# Fitting a nanobody to a phage Cro-like repressor

We start with a nanobody that rests all three of its binding loops, the CDRs, on a mostly helical patch of a phage Cro-like repressor from Lactobacillaceae. Every structure and binding outcome here comes from computation, and none from measurement.

The target: MSFEVNLELIKTVRVKKGMSLTHMAEVLGLPSTDKYSRREKGEYRFRAVEIPAVAKELGIPYEKIFVSSLRKSKKESVSKHIHAQREEAVK

The starting nanobody: EVQLVESGGGLVQTGDSLRLSCAASGSLDWLLFMAWFRQAPGKQRELVARVWWDGSTQYADFAKVRFTISRDTAKQTVYLQMSSLRPEDTAVYYCAVFVFPSEYWGQGTQVTVSS

A model of the two together, with the target as the first chain:
């Protein structure tokens, strides 16, 4: 099982809190706003050290910032099951 | 899915206090915030206060001193304590909750402050 960052959640909370892309770039110590924007769009991955900073700044619990990558699970262990709408581990 | 029931509104006099309550029922697994908004006649709906799931709060400038938002997680209820009420606080007050990715709204409770 692998997990990916929930980019839609990050964007939704950032917008709802009125935080700019520039602010988030500053929080992460990125050299430009574009570097943050690409991460939020999924064009470039957040570095591991950046994820806790994003979660803290936005107030997102760690269990909500990740989503399960069911593509690998469906291909390897539960090949026939479609799991896209099921909660991964209820918490 | 999510249902909201506001209560606690009414007619009061300038200087009075009033506590609004909003009870949420339904699926709240992805609850991100609960909030109060208000809409005075002829005005646009505006944020009064918001409490995020982590307990942090946001207030409109007019509310920072006189109003307090709080949440009872066991009852899934959000409160708005309003003090030193003024006639300009007269409005319909709406409860809102955001259960990602959807917003849910109550039907509103009238608060009227006479001078």
């Amino acid at each position: 099982m692998s997990f990916e960052v929930n980019l839609e959640l990050i964007k939704t909370v950032r917008v709802k809190k009125g935080m700019s892309l520039t602010h988030m770039a500053e929080v992460l110590g990125l050299p430009s706003t574009d570097k943050y924007s690409r991460r939020e769009k999924g064009e470039y991955r957040f570095r591991a050290v950046e994820i806790p900073a994003v979660a803290k700044e936005l107030g997102i619990p760690y269990e909500k910032i990740f989503v399960s990558s069911l593509r690998k699970s469906k291909k390897e262990s539960v090949s026939k099951h479609i799991h896209a709408q099921r909660e991964e581990a209820v918490k | 899915e999510v249902q909201l029931v506001e209560s606690g509104g009414g007619l009061v006099q300038t200087g009075d206090s009033l506590r609004l309550s909003c009870a949420a029922s339904g699926s709240l697994d992805w609850l991100l915030f609960m909030a109060w908004f208000r809409q005075a006649p002829g005005k646009q709906r505006e944020l009064v206060a918001r409490v995020w799931w982590d307990g942090s709060t946001q207030y409109a400038d007019f509310a920072k001193v006189r109003f307090t938002i709080s949440r009872d997680t066991a009852k899934q209820t959000v409160y708005l304590q309003m003090s030193s009420l003024r006639p300009e606080d007269t409005a319909v007050y709406y409860c809102a909750v955001f259960v990602f990715p959807s917003e849910y709204w109550g039907q509103g409770t009238q608060v009227t402050v006479s001078s």

Numbering runs sequentially along each chain, without an antibody scheme. In CDR1, the binder's Asp29 and Trp30 meet target Lys64, and its Phe33 meets Lys16. In CDR2, Trp52 covers the target's Val13, Lys16 and Lys17, while Trp53 sits by its Gly59 and Pro61. In CDR3, Phe98 and Phe100 lie along the target's Glu8, Leu9, Thr12 and Lys16, and Glu103 forms a salt bridge with that same lysine.

Each round edits the binder and compares the result with the baseline, our best design so far.

## 1. Positions 53 and 98

We begin with leucine in place of Trp53 and isoleucine in place of Phe98. The tryptophan rests on target Pro61 and hydrogen-bonds to the Gly59 backbone; the phenylalanine touches target Thr12 and Lys16.

Here's the takeaway: predicted binding deteriorates. The variant cannot be placed reliably. Leucine cannot offer tryptophan's side-chain hydrogen bond or flat face, which may contribute.

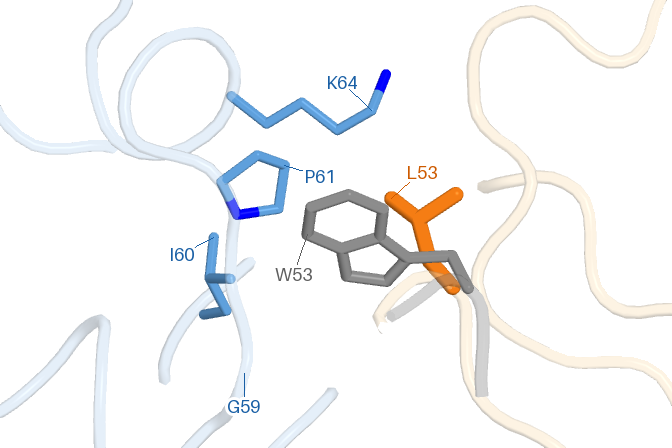
Leucine in place of Trp53, overlaid near target Gly59 and Pro61, with the old side chain gray, the new orange and target residues blue. Throughout, dashed lines are the polar contacts of just the one model drawn; only those that persist from model to model count as bonds in the text.

## 2. Positions 33 and 100

Next comes leucine in place of both Phe33, which leans on target Lys16, and Phe100, which covers target Glu8 and Leu9.

Against the baseline, this pair likely loses on binding. No dependable pose emerges. Leucine keeps the hydrophobic character, but may cover too little surface at either site.

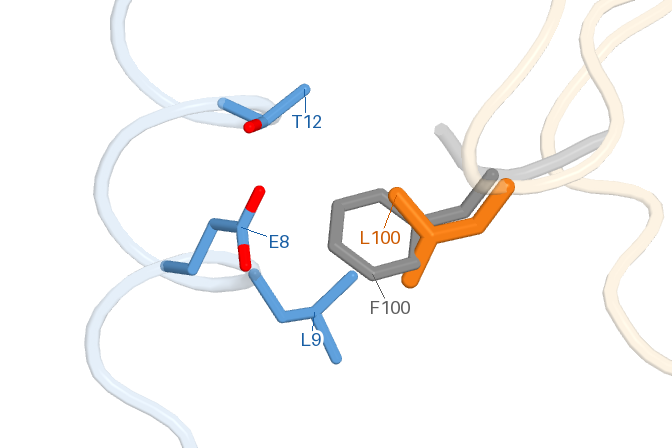
Leucine in place of Phe100, overlaid near target Glu8, Leu9 and Thr12.

## 3. Positions 50 and 98

Now we try tryptophan in place of Arg50, which grazes target Lys16, and in place of Phe98, which touches that lysine and Thr12.

When you put these into the binder, predicted affinity falls. The pose is uncertain, perhaps because two bulky rings crowd the same lysine.

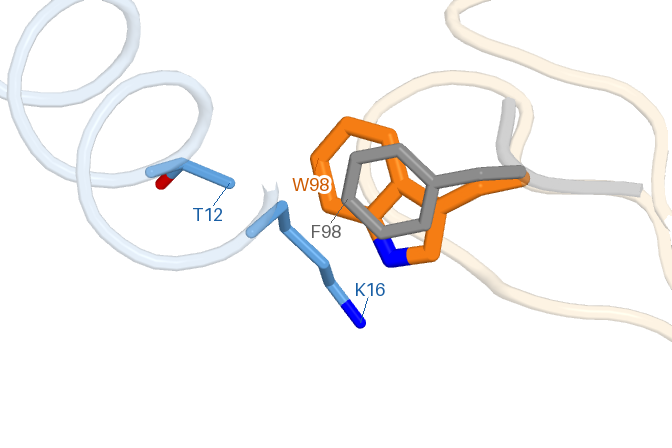
Tryptophan in place of Phe98, overlaid near target Thr12 and Lys16.

## 4. Positions 54 and 98

Here we have glutamate in place of Asp54, which just brushes target Gly59, and lysine in place of Phe98, the neighbor of target Thr12 and Lys16.

The takeaway is weaker predicted binding, with no trustworthy pose. A positive charge beside target Lys16 is a plausible culprit, though the edits aren't tested apart.

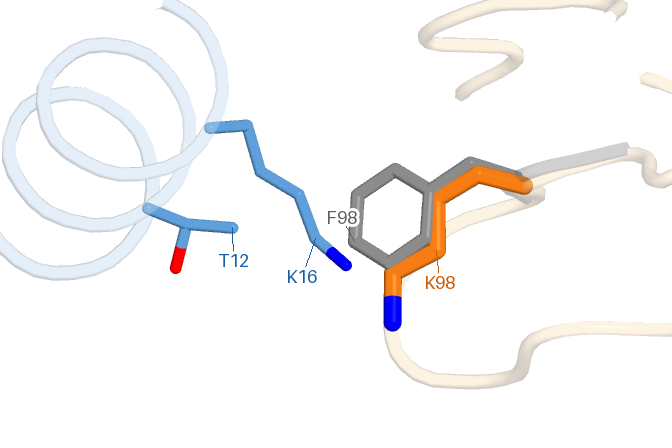
Lysine in place of Phe98, overlaid near target Thr12 and Lys16.

## 5. Positions 33 and 54

This round pairs tyrosine in place of Phe33 with glutamate in place of Asp54. The old ring lies against target Lys16, and the aspartate skims target Gly59.

Against the baseline, the pair likely wins on binding, and both edits carry forward. Tyr33 keeps the contact with Lys16 and adds a hydrogen bond to it. Glu54, one carbon longer than aspartate, settles against Gly59 and forms a salt bridge with target Lys17. These polar partners for the lysines seem to outweigh the loss of the salt bridge between binder Glu103 and Lys16.

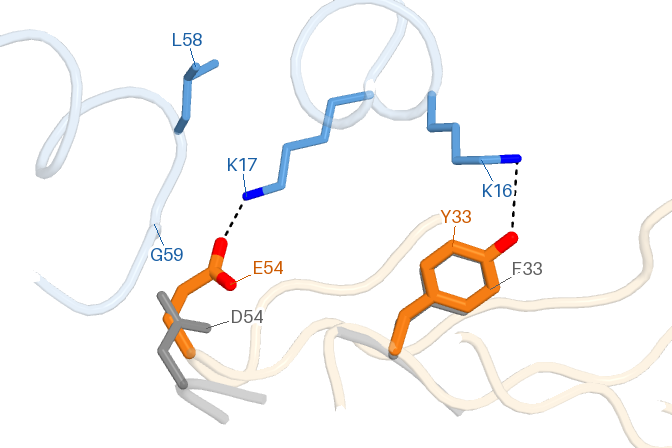
Tyrosine in place of Phe33 and glutamate in place of Asp54, with target Lys16, Lys17 and Gly59.

## 6. Positions 53 and 54

We try glycine in place of Trp53, which rests on target Pro61, and glutamine in place of Glu54, which contacts target Lys17 and Gly59.

With these in the binder, predicted affinity falls sharply and no clear pose remains. Removing a ring and a charge together probably leaves CDR2 little to hold on with.

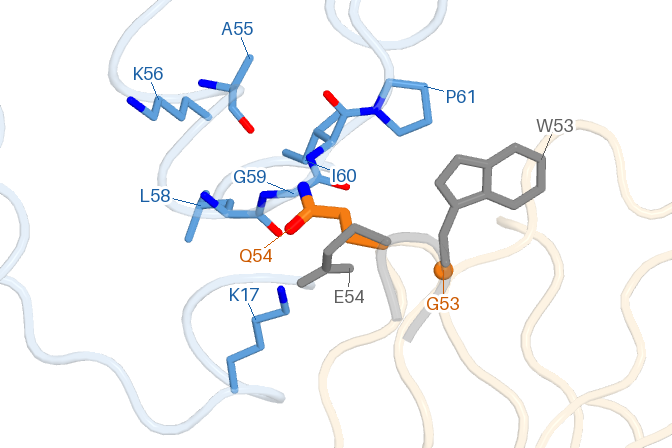
Glycine in place of Trp53 and glutamine in place of Glu54, overlaid near target Lys17, Gly59 and Pro61.

## 7. Positions 29 and 33

Consider valine in place of Asp29 and tryptophan in place of Tyr33. The aspartate has a backbone hydrogen bond with target Lys64; the tyrosine lies along target Lys16 and hydrogen-bonds to it.

Our takeaway: predicted binding deteriorates badly. The model cannot settle the complex. Tryptophan lacks the hydroxyl and valine removes a negative charge near a lysine, so either could matter.

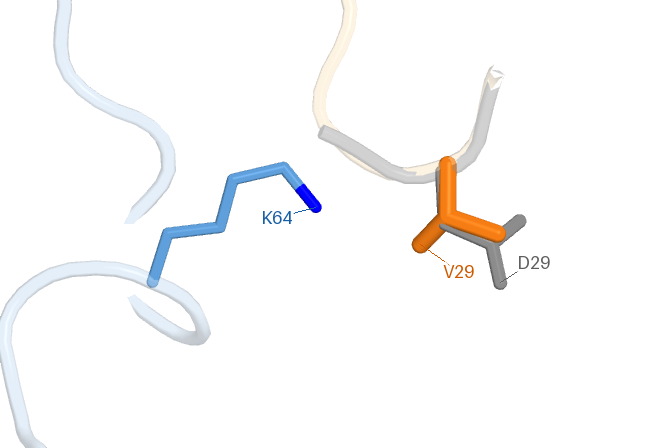
Valine in place of Asp29, overlaid near target Lys64.

## 8. Positions 29 and 52

Next is glutamate in place of Asp29, beside target Lys64, and histidine in place of Trp52, which spans target Val13, Lys16 and Lys17.

Against the baseline, this likely loses on binding by a wide margin, and its placement is unreliable. The charge at 29 survives, so suspicion leans toward histidine, whose small, polar ring would cover less of the helix.

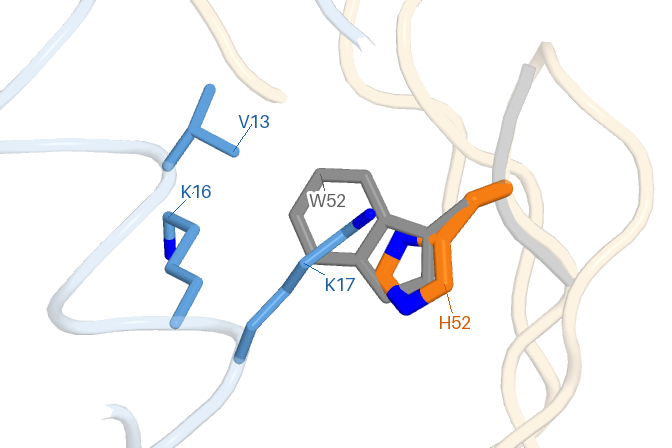
Histidine in place of Trp52, overlaid near target Val13, Lys16 and Lys17.

## 9. Positions 54 and 98

Now take lysine in place of Glu54, the partner of target Lys17, and asparagine in place of Phe98, which contacts target Thr12 and Lys16.

Put these in, and expected affinity drops steeply, with no convincing pose. Reversing the charge at 54 presumably turns attraction into repulsion, while asparagine gives up the ring's contact without supplying a negative charge.

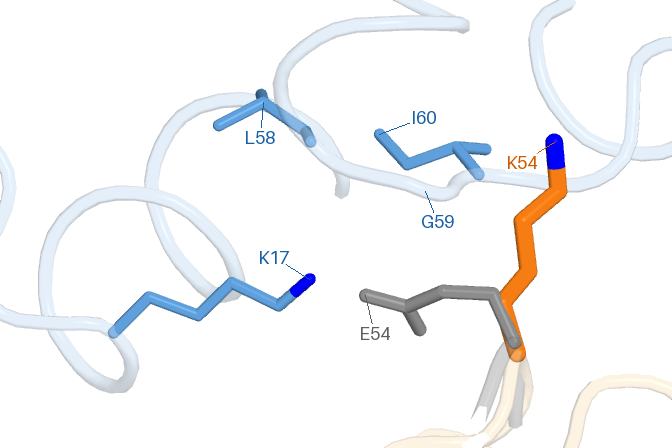
Lysine in place of Glu54, overlaid near target Lys17 and Gly59.

## 10. Positions 54 and 56

We test aspartate in place of Glu54, which contacts target Lys17 and Gly59, and glycine in place of Ser56, which grazes that lysine.

The takeaway here is that predicted binding deteriorates. Asp54 only brushes Lys17 and Gly59, and Gly56 makes no lasting contact. The shorter acid seems to have more trouble reaching the lysine.

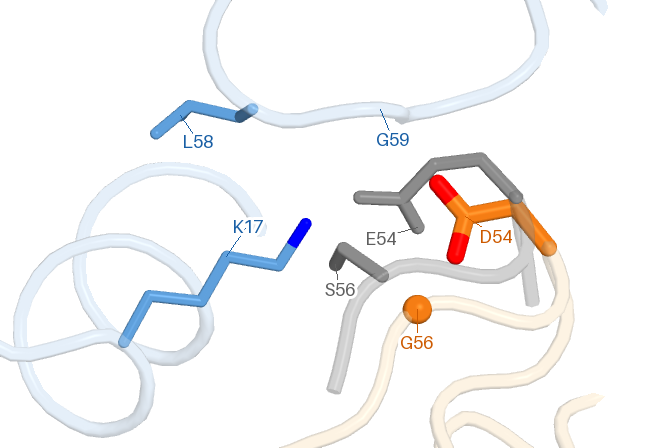
Aspartate in place of Glu54 and glycine in place of Ser56, with target Lys17 and Gly59.

## 11. Positions 30 and 56

Here it's leucine in place of Trp30, which leans on target Lys64, and isoleucine in place of Ser56, at the fringe of target Lys17.

Against the baseline, these edits likely win on binding, so we keep both. Leu30 still lies against Lys64, and Ile56 has no consistent contact with the target. The contacts don't explain this gain.

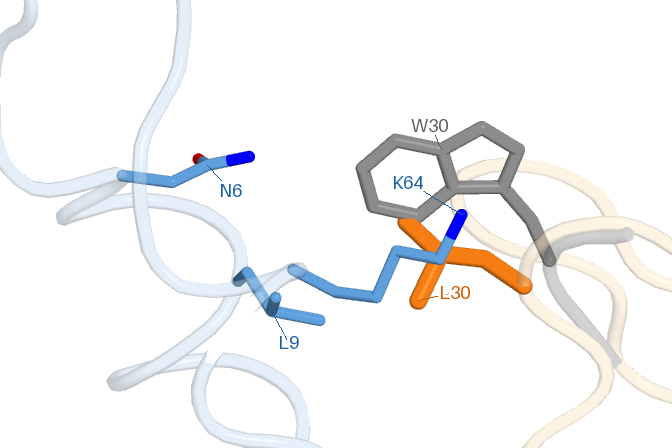
Leucine in place of Trp30, with target Asn6, Leu9 and Lys64.

## 12. Positions 52 and 57

We turn to phenylalanine in place of Trp52, which covers target Val13, Lys16 and Lys17, and isoleucine in place of Thr57, which makes no regular target contact.

When you make these edits, modelled affinity falls. Phe52 keeps both lysines but loses Val13, and Ile57 stays out of the interface. A single ring appears too small to span all three residues.

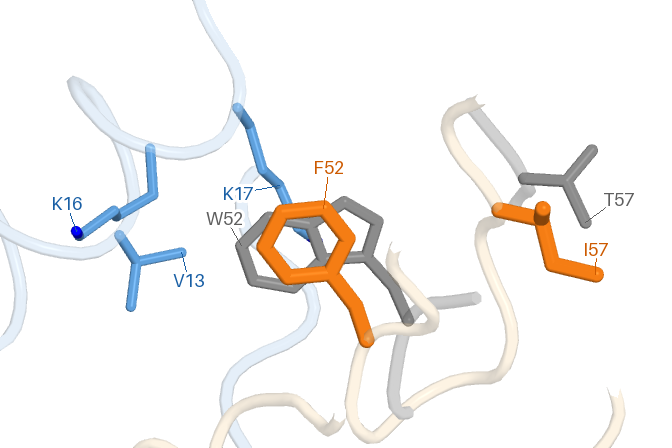
Phenylalanine in place of Trp52 and isoleucine in place of Thr57, with target Val13, Lys16 and Lys17.

## 13. Positions 50 and 100

Next, glutamine in place of Arg50, which skims target Lys16, and glutamate in place of Phe100, now lying across target Glu8, Leu9 and Thr12.

Here's the takeaway: predicted binding deteriorates severely, and the pose is unresolved. Glutamate at 100 would face a like charge in Glu8 and a hydrocarbon side chain in Leu9, probably a poor match for both.

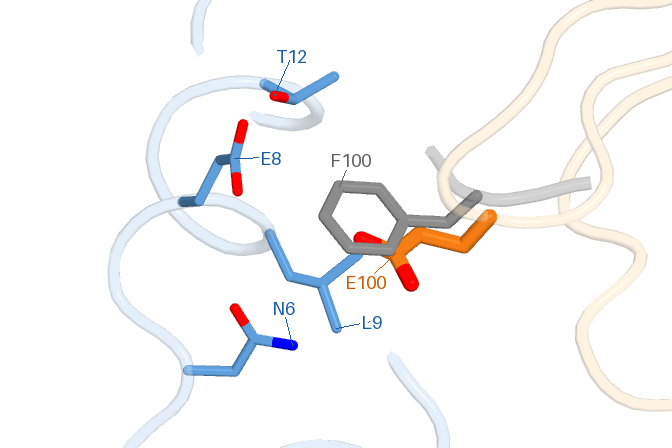
Glutamate in place of Phe100, overlaid near target Glu8, Leu9 and Thr12.

## 14. Positions 29 and 54

This time we combine valine in place of Asp29 with lysine in place of Glu54. In the current baseline, these acids form salt bridges with target Lys64 and Lys17, respectively.

Against that baseline, the variant likely loses heavily on binding. It finds no reliable position, plausibly because neither bridge can form and a new positive charge faces Lys17.

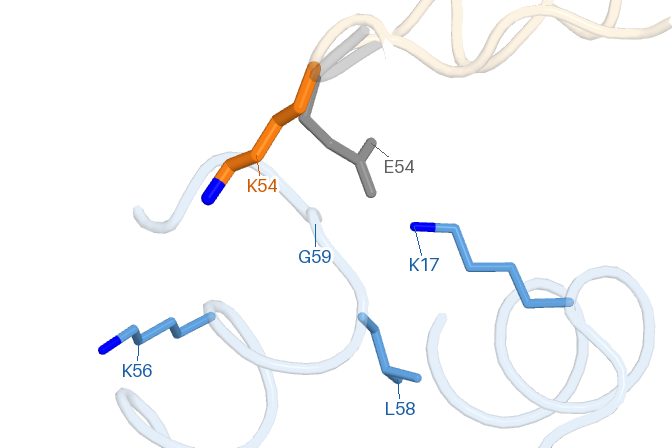
Lysine in place of Glu54, overlaid near target Lys17 and Gly59.

## 15. Positions 29 and 100

Now for threonine in place of Asp29, the partner of target Lys64, and glycine in place of Phe100, which covers target Glu8, Leu9 and Thr12.

With these in, predicted affinity falls. Thr29 has a backbone hydrogen bond to Lys64 instead of the salt bridge, and Gly100 scarcely reaches Leu9. Elsewhere, binder Phe98 picks up Leu9 and binder Gln58 hydrogen-bonds to the backbone of target Lys16, but binder Arg50 comes close to that lysine's like charge. The new contacts apparently don't repay the losses.

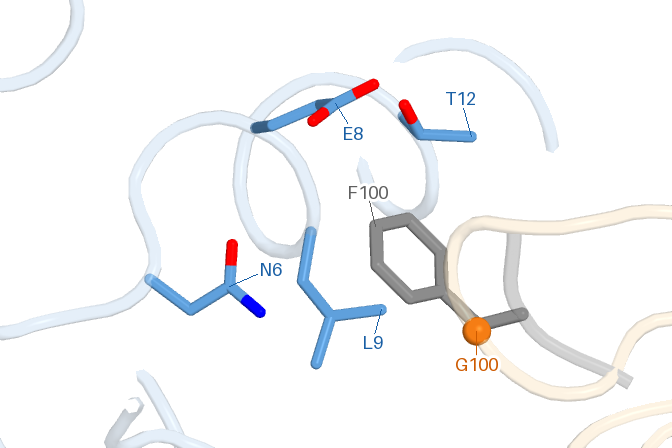
Glycine in place of Phe100, with target Glu8, Leu9 and Thr12.

## 16. Positions 32 and 52

We try tryptophan in place of Leu32, which lightly touches target Leu9 and Val13, and tyrosine in place of Trp52, over target Val13, Lys16 and Lys17.

The takeaway is much weaker predicted binding, with no credible pose. The large ring at 32 may not fit, and the smaller one at 52 may leave a gap.

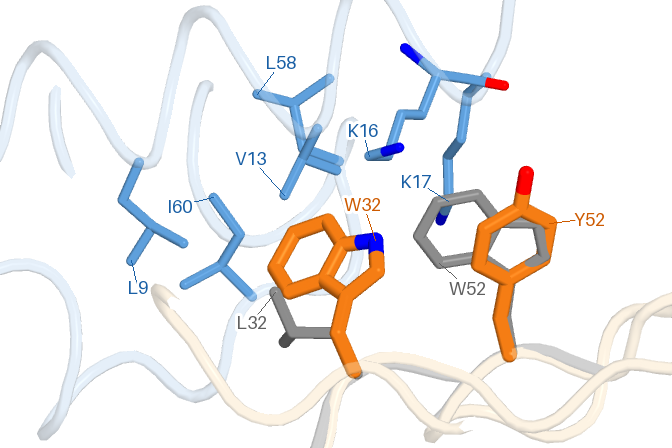
Tryptophan in place of Leu32 and tyrosine in place of Trp52, overlaid near target Leu9, Val13, Lys16 and Lys17.

## 17. Positions 52 and 54

Here we pair phenylalanine in place of Trp52 with aspartate in place of Glu54. The tryptophan spans target Val13, Lys16 and Lys17; the glutamate contacts target Lys17 and Gly59.

Against the baseline, this pair likely loses on binding. Asp54 keeps both contacts this time, salt bridge included, so aspartate can reach. Binder Leu32 gains target Leu9, while binder Phe98 loses Lys16. Phe52 again misses Val13, a loss shared with round 12 and thus a reasonable suspect.

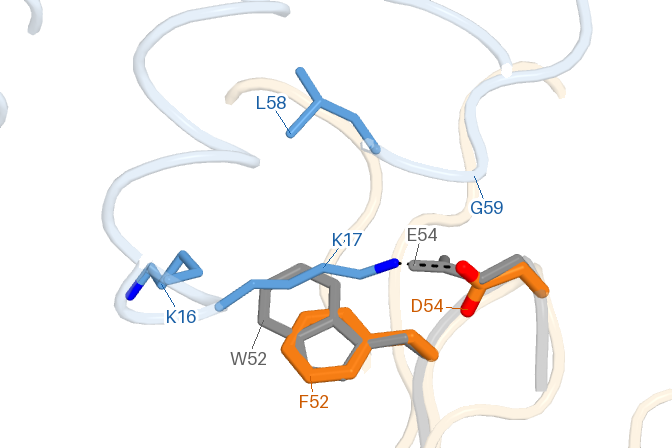
Phenylalanine in place of Trp52 and aspartate in place of Glu54, with the old binder laid onto the new pose near target Lys16, Lys17 and Gly59.

## 18. Positions 30 and 98

Next comes tryptophan in place of Leu30, which leans on target Lys64, and glutamate in place of Phe98, which touches target Thr12 and Lys16.

When you put these into the binder, predicted affinity rises, and both carry forward. Trp30 now reaches target Leu9 and Pro61 as well as Lys64, and Glu98 forms a salt bridge with Lys16. Binder Leu32 settles onto target Leu9 and Val13, and binder Gln58 hydrogen-bonds to the Lys16 backbone.

Of the replacements tried at 98, only glutamate complements the lysine's charge, which may be why it suits. The restored tryptophan also touches more than it did originally, so we can't credit either edit alone.

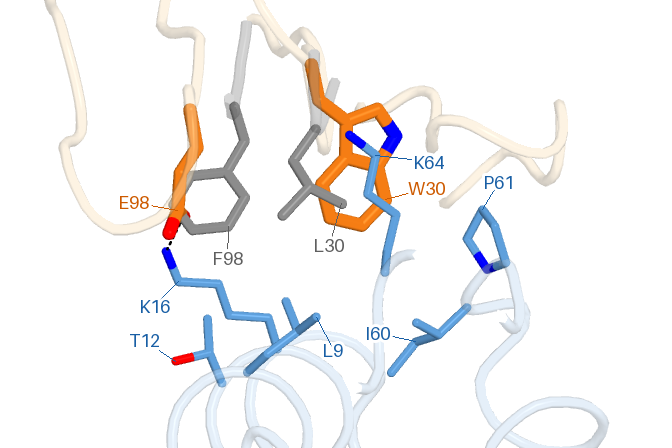
Tryptophan in place of Leu30 and glutamate in place of Phe98, with target Leu9, Lys16, Pro61 and Lys64.

## 19. Positions 33 and 52

We try valine in place of Tyr33, which hydrogen-bonds to target Lys16, and asparagine in place of Trp52, which covers that lysine, Val13 and Lys17.

Here's the takeaway: predicted binding deteriorates greatly. The pose becomes uncertain, probably because both rings that flank Lys16 are gone.

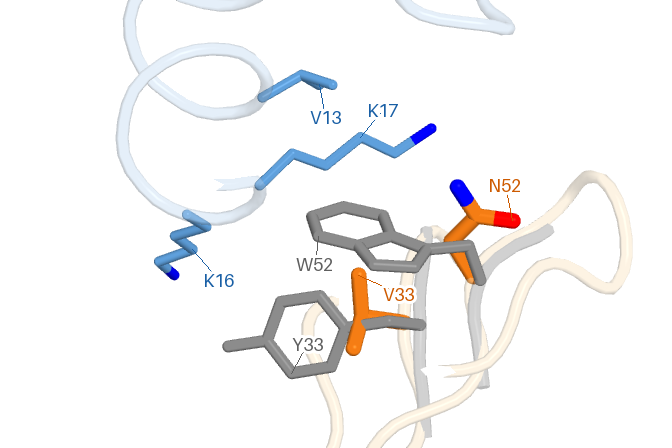
Valine in place of Tyr33 and asparagine in place of Trp52, overlaid near target Val13, Lys16 and Lys17.

## What the target wants

The best design comes from round 18 and differs from the start at Tyr33, Glu54, Ile56 and Glu98. Its predicted binding is far better than the starting design's, and its modelled interface is moderately confident.

Its sequence: EVQLVESGGGLVQTGDSLRLSCAASGSLDWLLYMAWFRQAPGKQRELVARVWWEGITQYADFAKVRFTISRDTAKQTVYLQMSSLRPEDTAVYYCAVEVFPSEYWGQGTQVTVSS

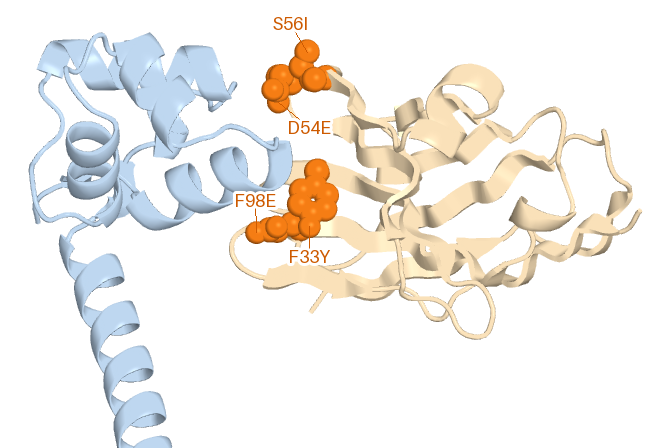
The final complex, with the target pale blue, the binder pale orange and side chains that differ from the start as orange spheres.

The predictions favor surrounding the target's Lys16 and Lys17 with rings along their hydrocarbon stems and acids at their charged tips. For Lys16, the binder supplies Tyr33 with its hydrogen bond, Glu98 and Glu103 with salt bridges, and Arg50 and Gln58 with hydrogen bonds to the lysine's backbone. Glu54 pairs with Lys17, and Trp52 spans both lysines and target Val13.

Around that center, they favor hydrophobic cover: binder Trp53 on target Pro61, Phe100 across Glu8, Leu9 and Thr12, and Leu32 on Leu9 and Val13. Binder position 30 accepts leucine or tryptophan beside target Lys64, with tryptophan reaching further in the final pose.

They disfavor lysine at binder positions 54 and 98, an acid at 100, replacing Asp29, and shrinking the rings at 33, 52, 53 or 100. Because every round changes two residues, each of these preferences remains an inference.